# Fitting a minibinder to the edge of a β-sheet

An exposed β-strand poses a problem of both chemistry and shape. Its backbone needs hydrogen-bond partners in the proper register, while the side chains around it need surfaces that repay the loss of water. The target here, a PEP-utilising enzyme C-terminal domain-containing protein from Streptomyces sp. ISL-100, presented such a strand amid hydrophobic and charged residues. All structures and outcomes below were computed, and none was tested by experiment.

Target sequence: MSLPFINDERELDQVFDALAVEHPDAWGVFVETPAAVDRLPQMLGRGISAVNVGTKDLVQFILAADRLNRDAAHFYDTQHASVLGALERVVRTGSAHGVRAKVFSLAQDLDCYRAVLPADTEYMICAHELTQCTDDSPPEEP

Starting minibinder, 86 residues: PSSLEKFNISGASIVEFDGEPSFEVELIDEDGNKIYFIIPLNEVPGVNKDGLLDKVREEFSKVIDDEEILDEKIDQLREILDEVMN

Predicted complex (target, then binder):
């Protein structure tokens, strides 16, 4: 079971205390913020066994983008050099602790991510994210 | 063209994703690298073999242009679903 939007080991400890968790190794986290990227080693030190990268939110926080807001959507770039660097840090940090990270990816980003991330990286592709999607409203034709 | 064409379906299961029951398809390439494809069950027309196969085919057709490869993927998934869904 993986916890969303955990920024650091202190927040992880608070959740574990609140839930009376006895087996941290049954748990994981979603890395969805730059703070979580930086503090991942400390969170892994708590004995969690899964790391998932919430790439959509991470891209938005890294680039100050909002994929659903027309004023900020042009900043949204899943292949930006800073995004790629953060993904690599998470994957390599996980590997250093014996945990294989799963990177959430658009299908269109898979080739790009596979070219820069370690070969044994695992990817998660959500159905509604196979193509670029803005919202549930009908989009105009290109 | 999509990297998905290089991957073969190796598993399927029902999982909880972001608080929603979801259908997960595991894909693996010849080197053992894995990709997971996830569909929330509320997007499937009927939670049964045919509904799952139809939804996966619909989504894969958006990124797989080769109809023979698409048919092969759906046949792989059908075979797995026959084993895990009585």
């Amino acid at each position: 079971m993986s916890l969303p939007f955990i920024n650091d080991e202190r927040e992880l400890d608070q959740v574990f205390d609140a839930l009376a968790v006895e087996h941290p190794d049954a748990w994981g986290v979603f890395v969805e913020t730059p703070a979580a990227v930086d503090r991942l080693p400390q969170m892994l030190g708590r004995g969690i066994s899964a790391v998932n990268v919430g790439t959509k939110d991470l891209v938005q926080f890294i680039l100050a983008a909002d994929r659903l807001n027309r004023d900020a959507a042009h900043f949204y770039d899943t292949q930006h050099a800073s995004v790629l660097g953060a993904l690599e840090r998470v994957v390599r940090t996980g590997s250093a602790h014996g945990v294989r990270a799963k990177v959430f990816s658009l299908a269109q980003d898979l080739d790009c991510y596979r070219a820069v991330l370690p070969a044994d990286t695992e990817y998660m592709i959500c159905a509604h994210e196979l193509t670029q999607c803005t919202d549930d409203s009908p989009p105009e034709e290109p | 063209p999509s990297s998905l064409e290089k991957f073969n379906i190796s598993g399927a299961s029902i999982v909880e994703f972001d608080g929603e029951p979801s259908f997960e398809v595991e894909l693996i390439d010849e080197d053992g690298n894995k990709i997971y494809f996830i569909i929330p069950l509320n997007e499937v027309p009927g939670v049964n073999k045919d509904g799952l196969l139809d939804k996966v085919r619909e989504e894969f057709s958006k990124v797989i242009d080769d109809e023979e490869i698409l048919d092969e993927k759906i046949d792989q998934l059908r075979e797995i679903l026959d084993e895990v869904m009585n």

Residues numbered above 100 belong to the target, and lower numbers belong to the binder unless stated otherwise. At the start, Y36 and I38 in the binder's third strand paired with the backbone of target Y123, I125 and A127. Alongside, binder S3 hydrogen-bonded to target D111, and binder D29 formed a salt bridge with target R114. Each candidate was made from, and compared with, the best design so far, called the parent sequence.

## Candidate 1: L4V/V63T

After L4V/V63T, the binder showed about the same predicted affinity as the parent sequence. In the first helix, V4 grazed target L110, where L4 had made no steady contact. In the second, T63 lay against A107 as the similarly shaped valine had. Packing of S3 against L110 and F37 against A127 was lost, and the edits were not kept.

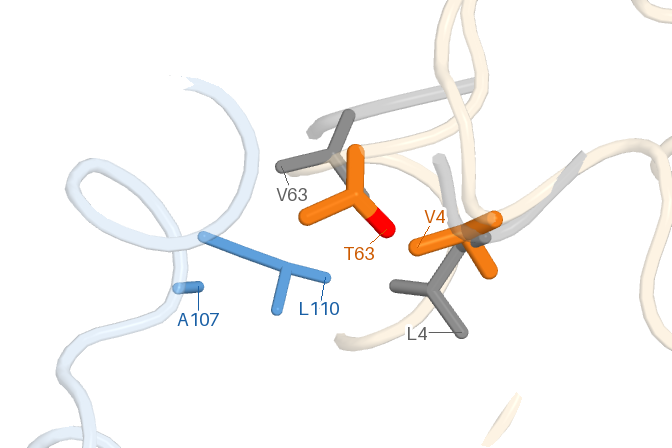
L4V/V63T near target A107 and L110, with the old binder laid onto the new pose, old side chains gray, new ones orange and target residues blue. These views use one predicted model apiece and draw its polar contacts as dashes; the text counts only contacts that most of the models share.

## Candidate 2: F7M

With the parent sequence as the baseline, F7M raised predicted affinity. The loop phenylalanine had rested against target R114, whereas methionine only brushed it. S3 gained packing and a hydrogen bond with R114, and N33 bonded to the backbone of A119. A flexible side chain may have left the arginine freer to meet other partners. F7M was carried forward.

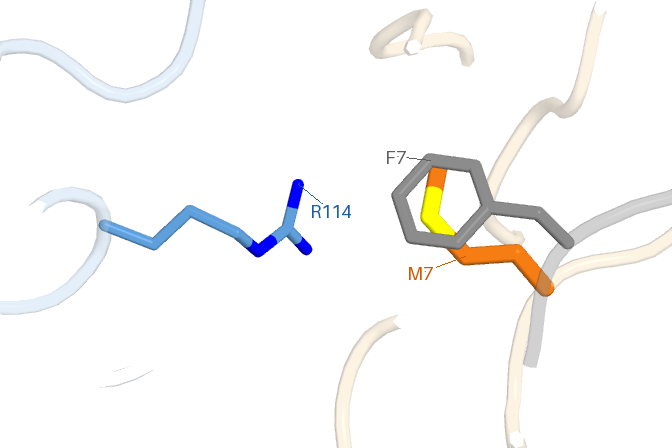
F7M beside target R114.

## Candidate 3: I35L

Adding I35L was predicted to make binding weaker. Both isomers touched target L110, Y123 and I125 from the third strand, so the contacts did not explain the loss. Isoleucine branches at its β-carbon and generally favors strands more than leucine does, which may have mattered. The parent sequence stayed.

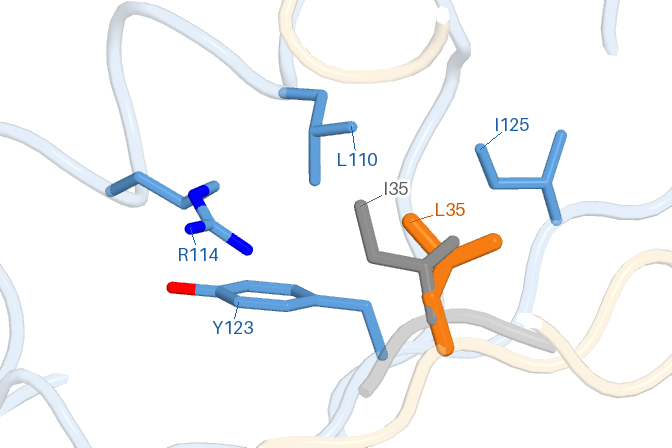
I35L among target L110, R114, Y123 and I125.

## Candidate 4: S2I/E59D

Introducing S2I/E59D gave far looser predicted binding. In the parent sequence, S2 of the first helix made a backbone hydrogen bond to target D111, and E59 of the second lay against A127. The candidate could not be placed reliably, leaving no new contacts to interpret. Serine often stabilizes a helix's start and aspartate is a poor helix former, so either edit might have hurt. Both were discarded.

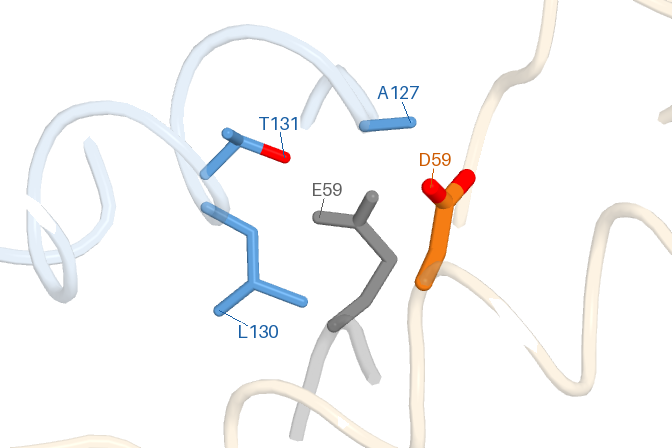
E59D near target A127, L130 and T131.

## Candidate 5: F17A/V63P

After F17A/V63P, the binder showed a large loss in predicted affinity. F17 in the first strand had covered target F104 and C126, and V63 had met A107. The binder shifted, bringing A17 to target F30, P63 to T131, and D18 near the like charges of target E32 and D57. Removing an aromatic ring and putting proline in a helix were both plausible causes, and neither edit was kept.

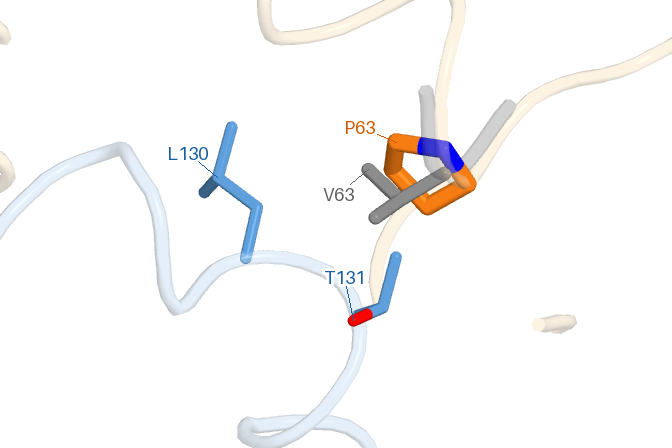
V63P near target L130 and T131, with the old binder laid onto the new pose.

## Candidate 6: M7F/E59Y

Relative to the parent sequence, M7F/E59Y lowered predicted affinity. Y59 reached beyond target A127 to L130 and T131, while F7 again leaned on R114. Undoing the earlier F7M gain could have accounted for the decline, so the tyrosine's own effect remained unclear. The pair was dropped.

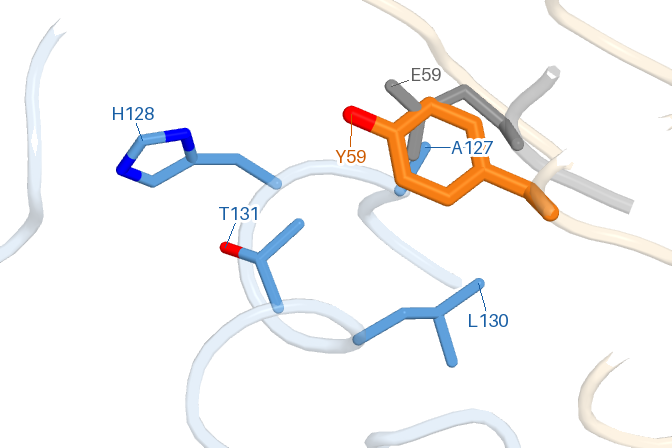
E59Y beside target A127, H128, L130 and T131.

## Candidate 7: M7Y/V63Y

Adding M7Y/V63Y was expected to make binding much weaker. Y7 hydrogen-bonded to target R114, which methionine had only skimmed, and Y63 touched L130 as well as A107. However, S3 lost its hydrogen bonds to D111 and R114, suggesting that the added bulk disturbed this polar network. Neither edit was retained.

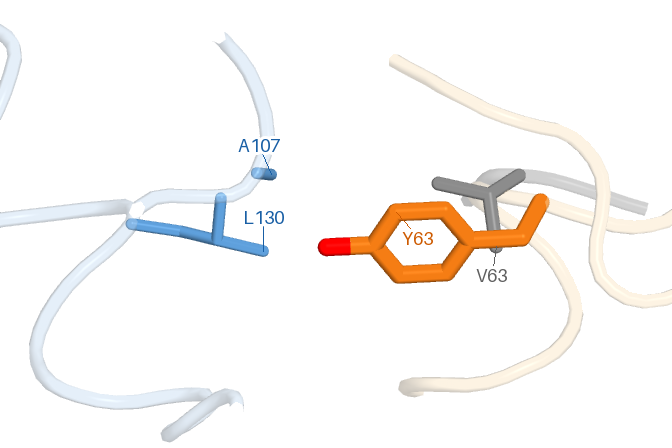
V63Y near target A107 and L130, with the old binder laid onto the new pose.

## Candidate 8: E43D/E59A

Introducing E43D/E59A gave tighter predicted binding. The shorter loop residue D43 gave up glutamate's packing and hydrogen bond with target H128. A59 only grazed A127 and L130, where E59 had sat against A127. These sparser contacts did not explain the gain. Alanine may have stabilized the helix or avoided placing a charge by a nonpolar patch, but its effect was not isolated. Both edits entered the parent sequence.

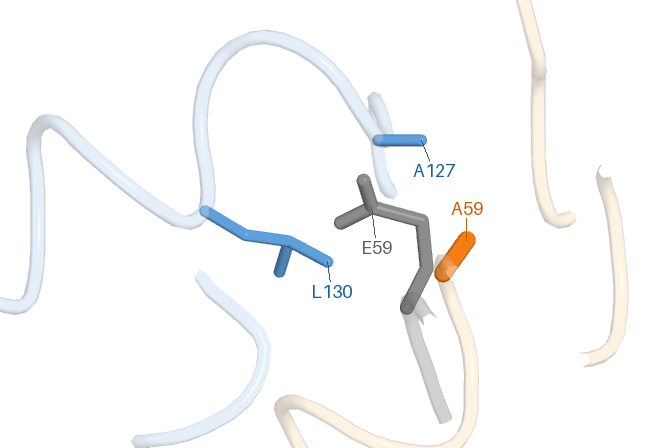
E59A near target A127 and L130.

## Candidate 9: I35L

After I35L, the binder showed a loss in predicted affinity against the updated parent sequence. Leucine again kept target L110, Y123 and I125 as neighbors, but P1 left A107 and S2 lost its backbone bond to D111. The repeated result suggested a preference for isoleucine's shape, and I35 stayed.

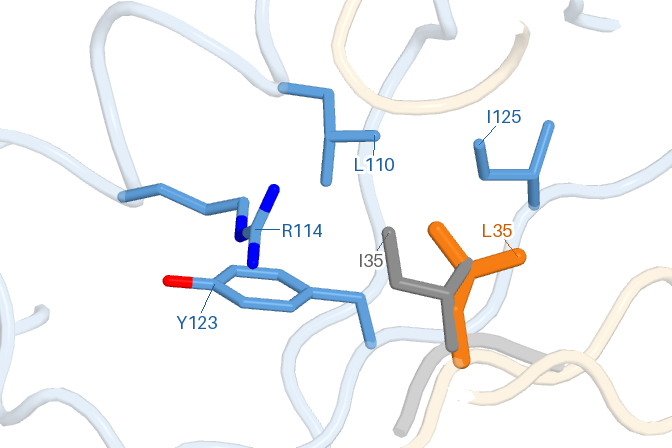
I35L with target L110, R114, Y123 and I125.

## Candidate 10: S3V/I38V

With the parent sequence as the baseline, S3V/I38V lowered computed affinity. V3 still touched target L110 and R114 from the first helix, but lacked serine's hydroxyl and made no hydrogen bonds to D111 or R114. The shorter V38 preserved strand pairing and contact with M124 but no longer reached C126. Either loss could have mattered, and both edits were set aside.

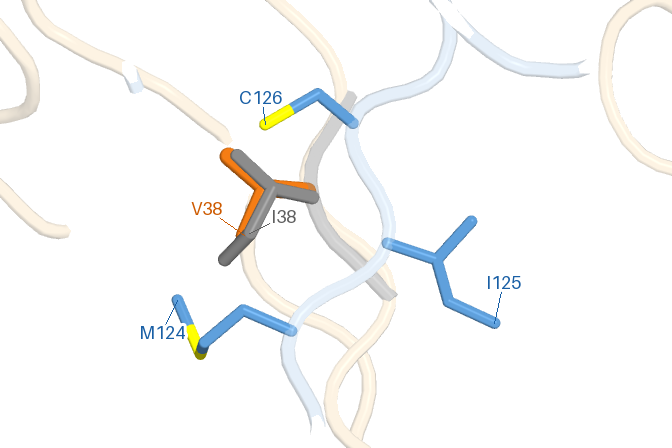
I38V beside target M124, I125 and C126.

## Candidate 11: M7F/A59E

Adding M7F/A59E was predicted to make binding far weaker. Both positions reverted to their starting residues, turning light touches into firmer packing of F7 against target R114 and E59 against A127. The result agreed with the earlier gains, without showing which reversal cost more. M7 and A59 remained.

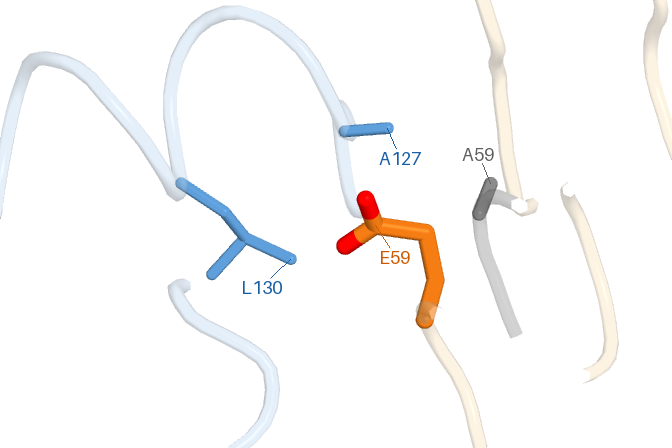
A59E near target A127 and L130.

## Candidate 12: M7E/I38V

Introducing M7E/I38V gave looser modelled binding. E7 replaced methionine's glancing contact with a salt bridge to target R114, but V38 again lost C126, and S2 and S3 lost their backbone bonds to D111. With D29 already paired to R114, another carboxylate may have offered little. The candidate was not adopted.

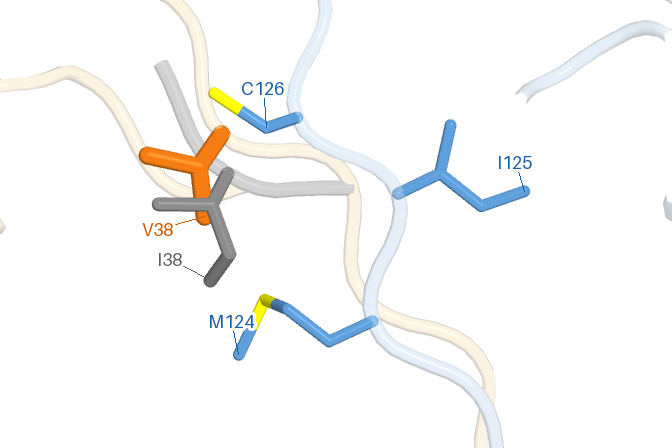
I38V with target M124, I125 and C126.

## Candidate 13: F17Y/V63W

After F17Y/V63W, the binder showed a large drop in predicted affinity. Y17 kept target F104 but lost C126, while W63 met A107 and L130 as valine had. P1 and S2 lost their contacts with A107 and D111. The hydroxyl may have suited its nonpolar surroundings poorly, or tryptophan may have crowded the binder's N-terminus. Neither edit was kept.

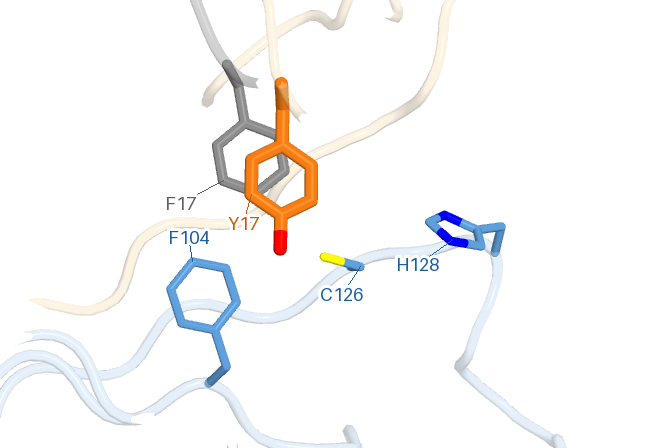
F17Y near target F104, C126 and H128.

## Candidate 14: L4S/D29Y

Compared with the parent sequence, L4S/D29Y sharply lowered predicted affinity. S4 lost leucine's light contact with target L110. In the second strand, Y29 lay against R114 but, being neutral, could not replace aspartate's salt bridge. Hydrophobic contact and charge pairing disappeared together, so their costs could not be separated. The parent sequence stood.

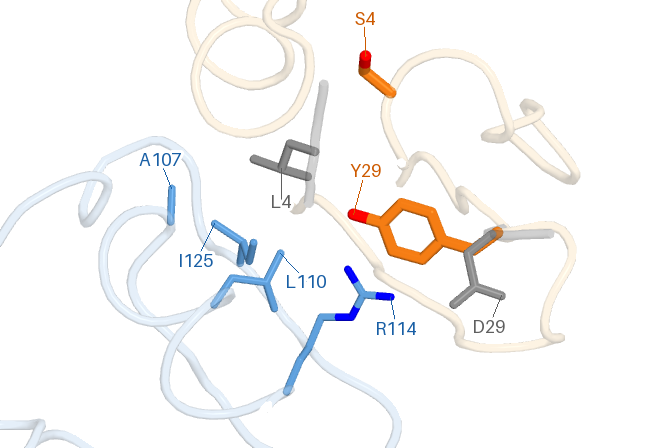
L4S/D29Y among target A107, L110, R114 and I125.

## Candidate 15: D31E/N33G

Adding D31E/N33G was predicted to make binding tighter. The longer loop residue E31 reached target A119, whereas D31 had no steady partner. In the third strand, G33 bonded backbone to backbone with A119, replacing asparagine's hydrogen bond. K34 gained backbone pairing with T121 and packing against E122. Glycine's flexibility may have helped extend the pairing, though E31 could also have contributed. Both edits were carried forward.

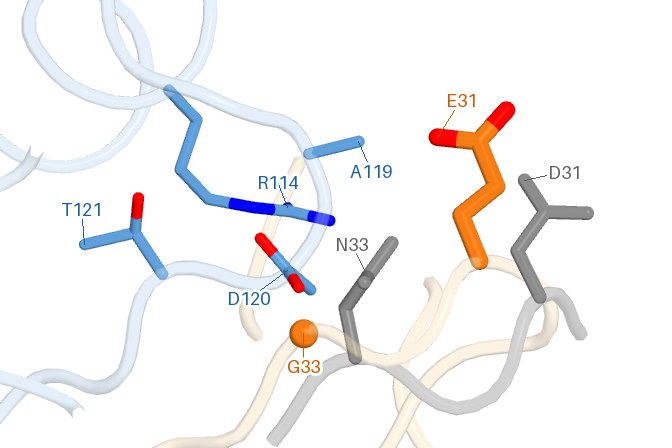
D31E/N33G near target R114, A119, D120 and T121.

## Candidate 16: Y36F/A59E

Introducing Y36F/A59E gave looser predicted binding. F36 retained tyrosine's strand pairing and its contacts with target K102, E122 and M124. E59 pressed more closely on A127 and L130 than alanine had, and G33 lost its bond to A119. A charge beside nonpolar residues was a plausible cause, though the missing hydroxyl could not be excluded. Both edits were dropped.

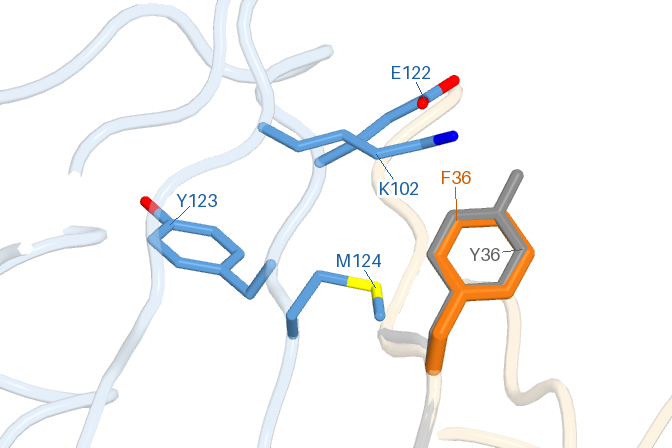
Y36F beside target K102, E122, Y123 and M124.

## Candidate 17: D29Q/K34L

After D29Q/K34L, the binder showed a loss in computed affinity. Q29 traded the salt bridge with target R114 for hydrogen bonds to R114 and the T121 backbone. In the third strand, L34 kept pairing with Y123 but not T121, and G33 let go of A119. Weaker charge attraction or frayed strand pairing could have been responsible. The parent sequence was unchanged.

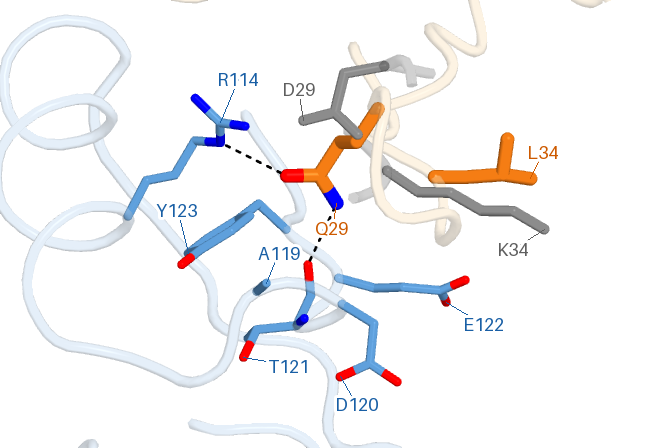
D29Q/K34L near target R114 and A119 through Y123.

## Candidate 18: M7Y

With the parent sequence as the baseline, M7Y greatly lowered predicted affinity. Tyrosine replaced methionine's faint contact with a hydrogen bond to target R114, while S3 lost its own bond to R114 and its backbone bond to D111. This echoed candidate 7 without a second edit, suggesting that tyrosine competed with S3 for the arginine. M7 was retained.

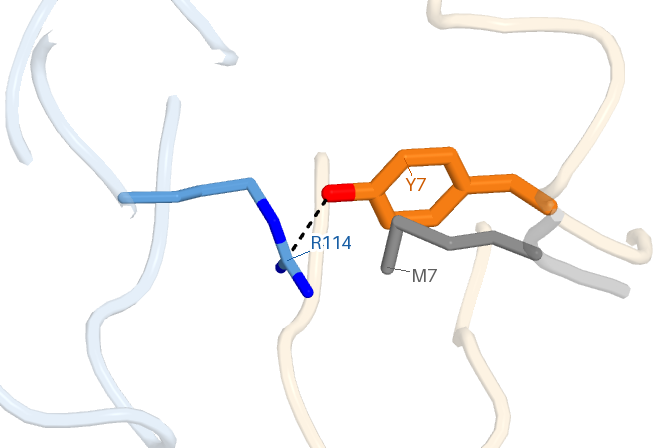
M7Y beside target R114.

## The resulting design: F7M/D31E/N33G/E43D/E59A

Candidate 15 was the best design overall, with far better predicted binding than the start and a confidently modelled interface.

Final sequence: PSSLEKMNISGASIVEFDGEPSFEVELIDEEGGKIYFIIPLNDVPGVNKDGLLDKVREAFSKVIDDEEILDEKIDQLREILDEVMN

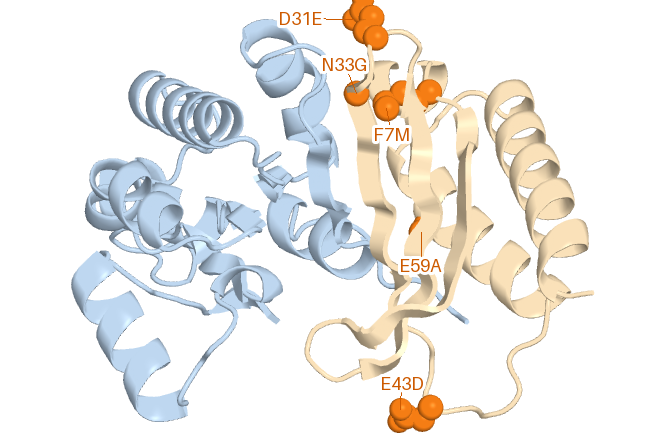
The final complex, with the target pale blue, the binder pale orange and side chains that differ from the start as orange spheres.

## What this target wants from a binder

The predictions favored a binder strand, G33 through I38, paired with the target backbone from A119 to A127. Around it, I35, Y36, F37, I38 and I39 supplied hydrophobic packing, with β-branched isoleucine preferred over leucine at 35. Aromatic F17 covered target F104 and C126, and compact V63 met A107 and L130.

At target D111 and R114, the favored arrangement was a small hydroxyl-bearing residue at binder position 3, a carboxylate at 29 and flexible methionine at 7. Glutamate at 31 with glycine at 33, and aspartate at 43 with alanine at 59, were favored as pairs.

The predictions argued most directly against phenylalanine or tyrosine at 7 and leucine at 35. Combined edits also cautioned, less specifically, against replacing S3, F17 or D29, shortening I38, returning an acid to 59, or putting proline or a large aromatic at 63. A new contact was often a poor trade when existing hydrogen bonds disappeared with it.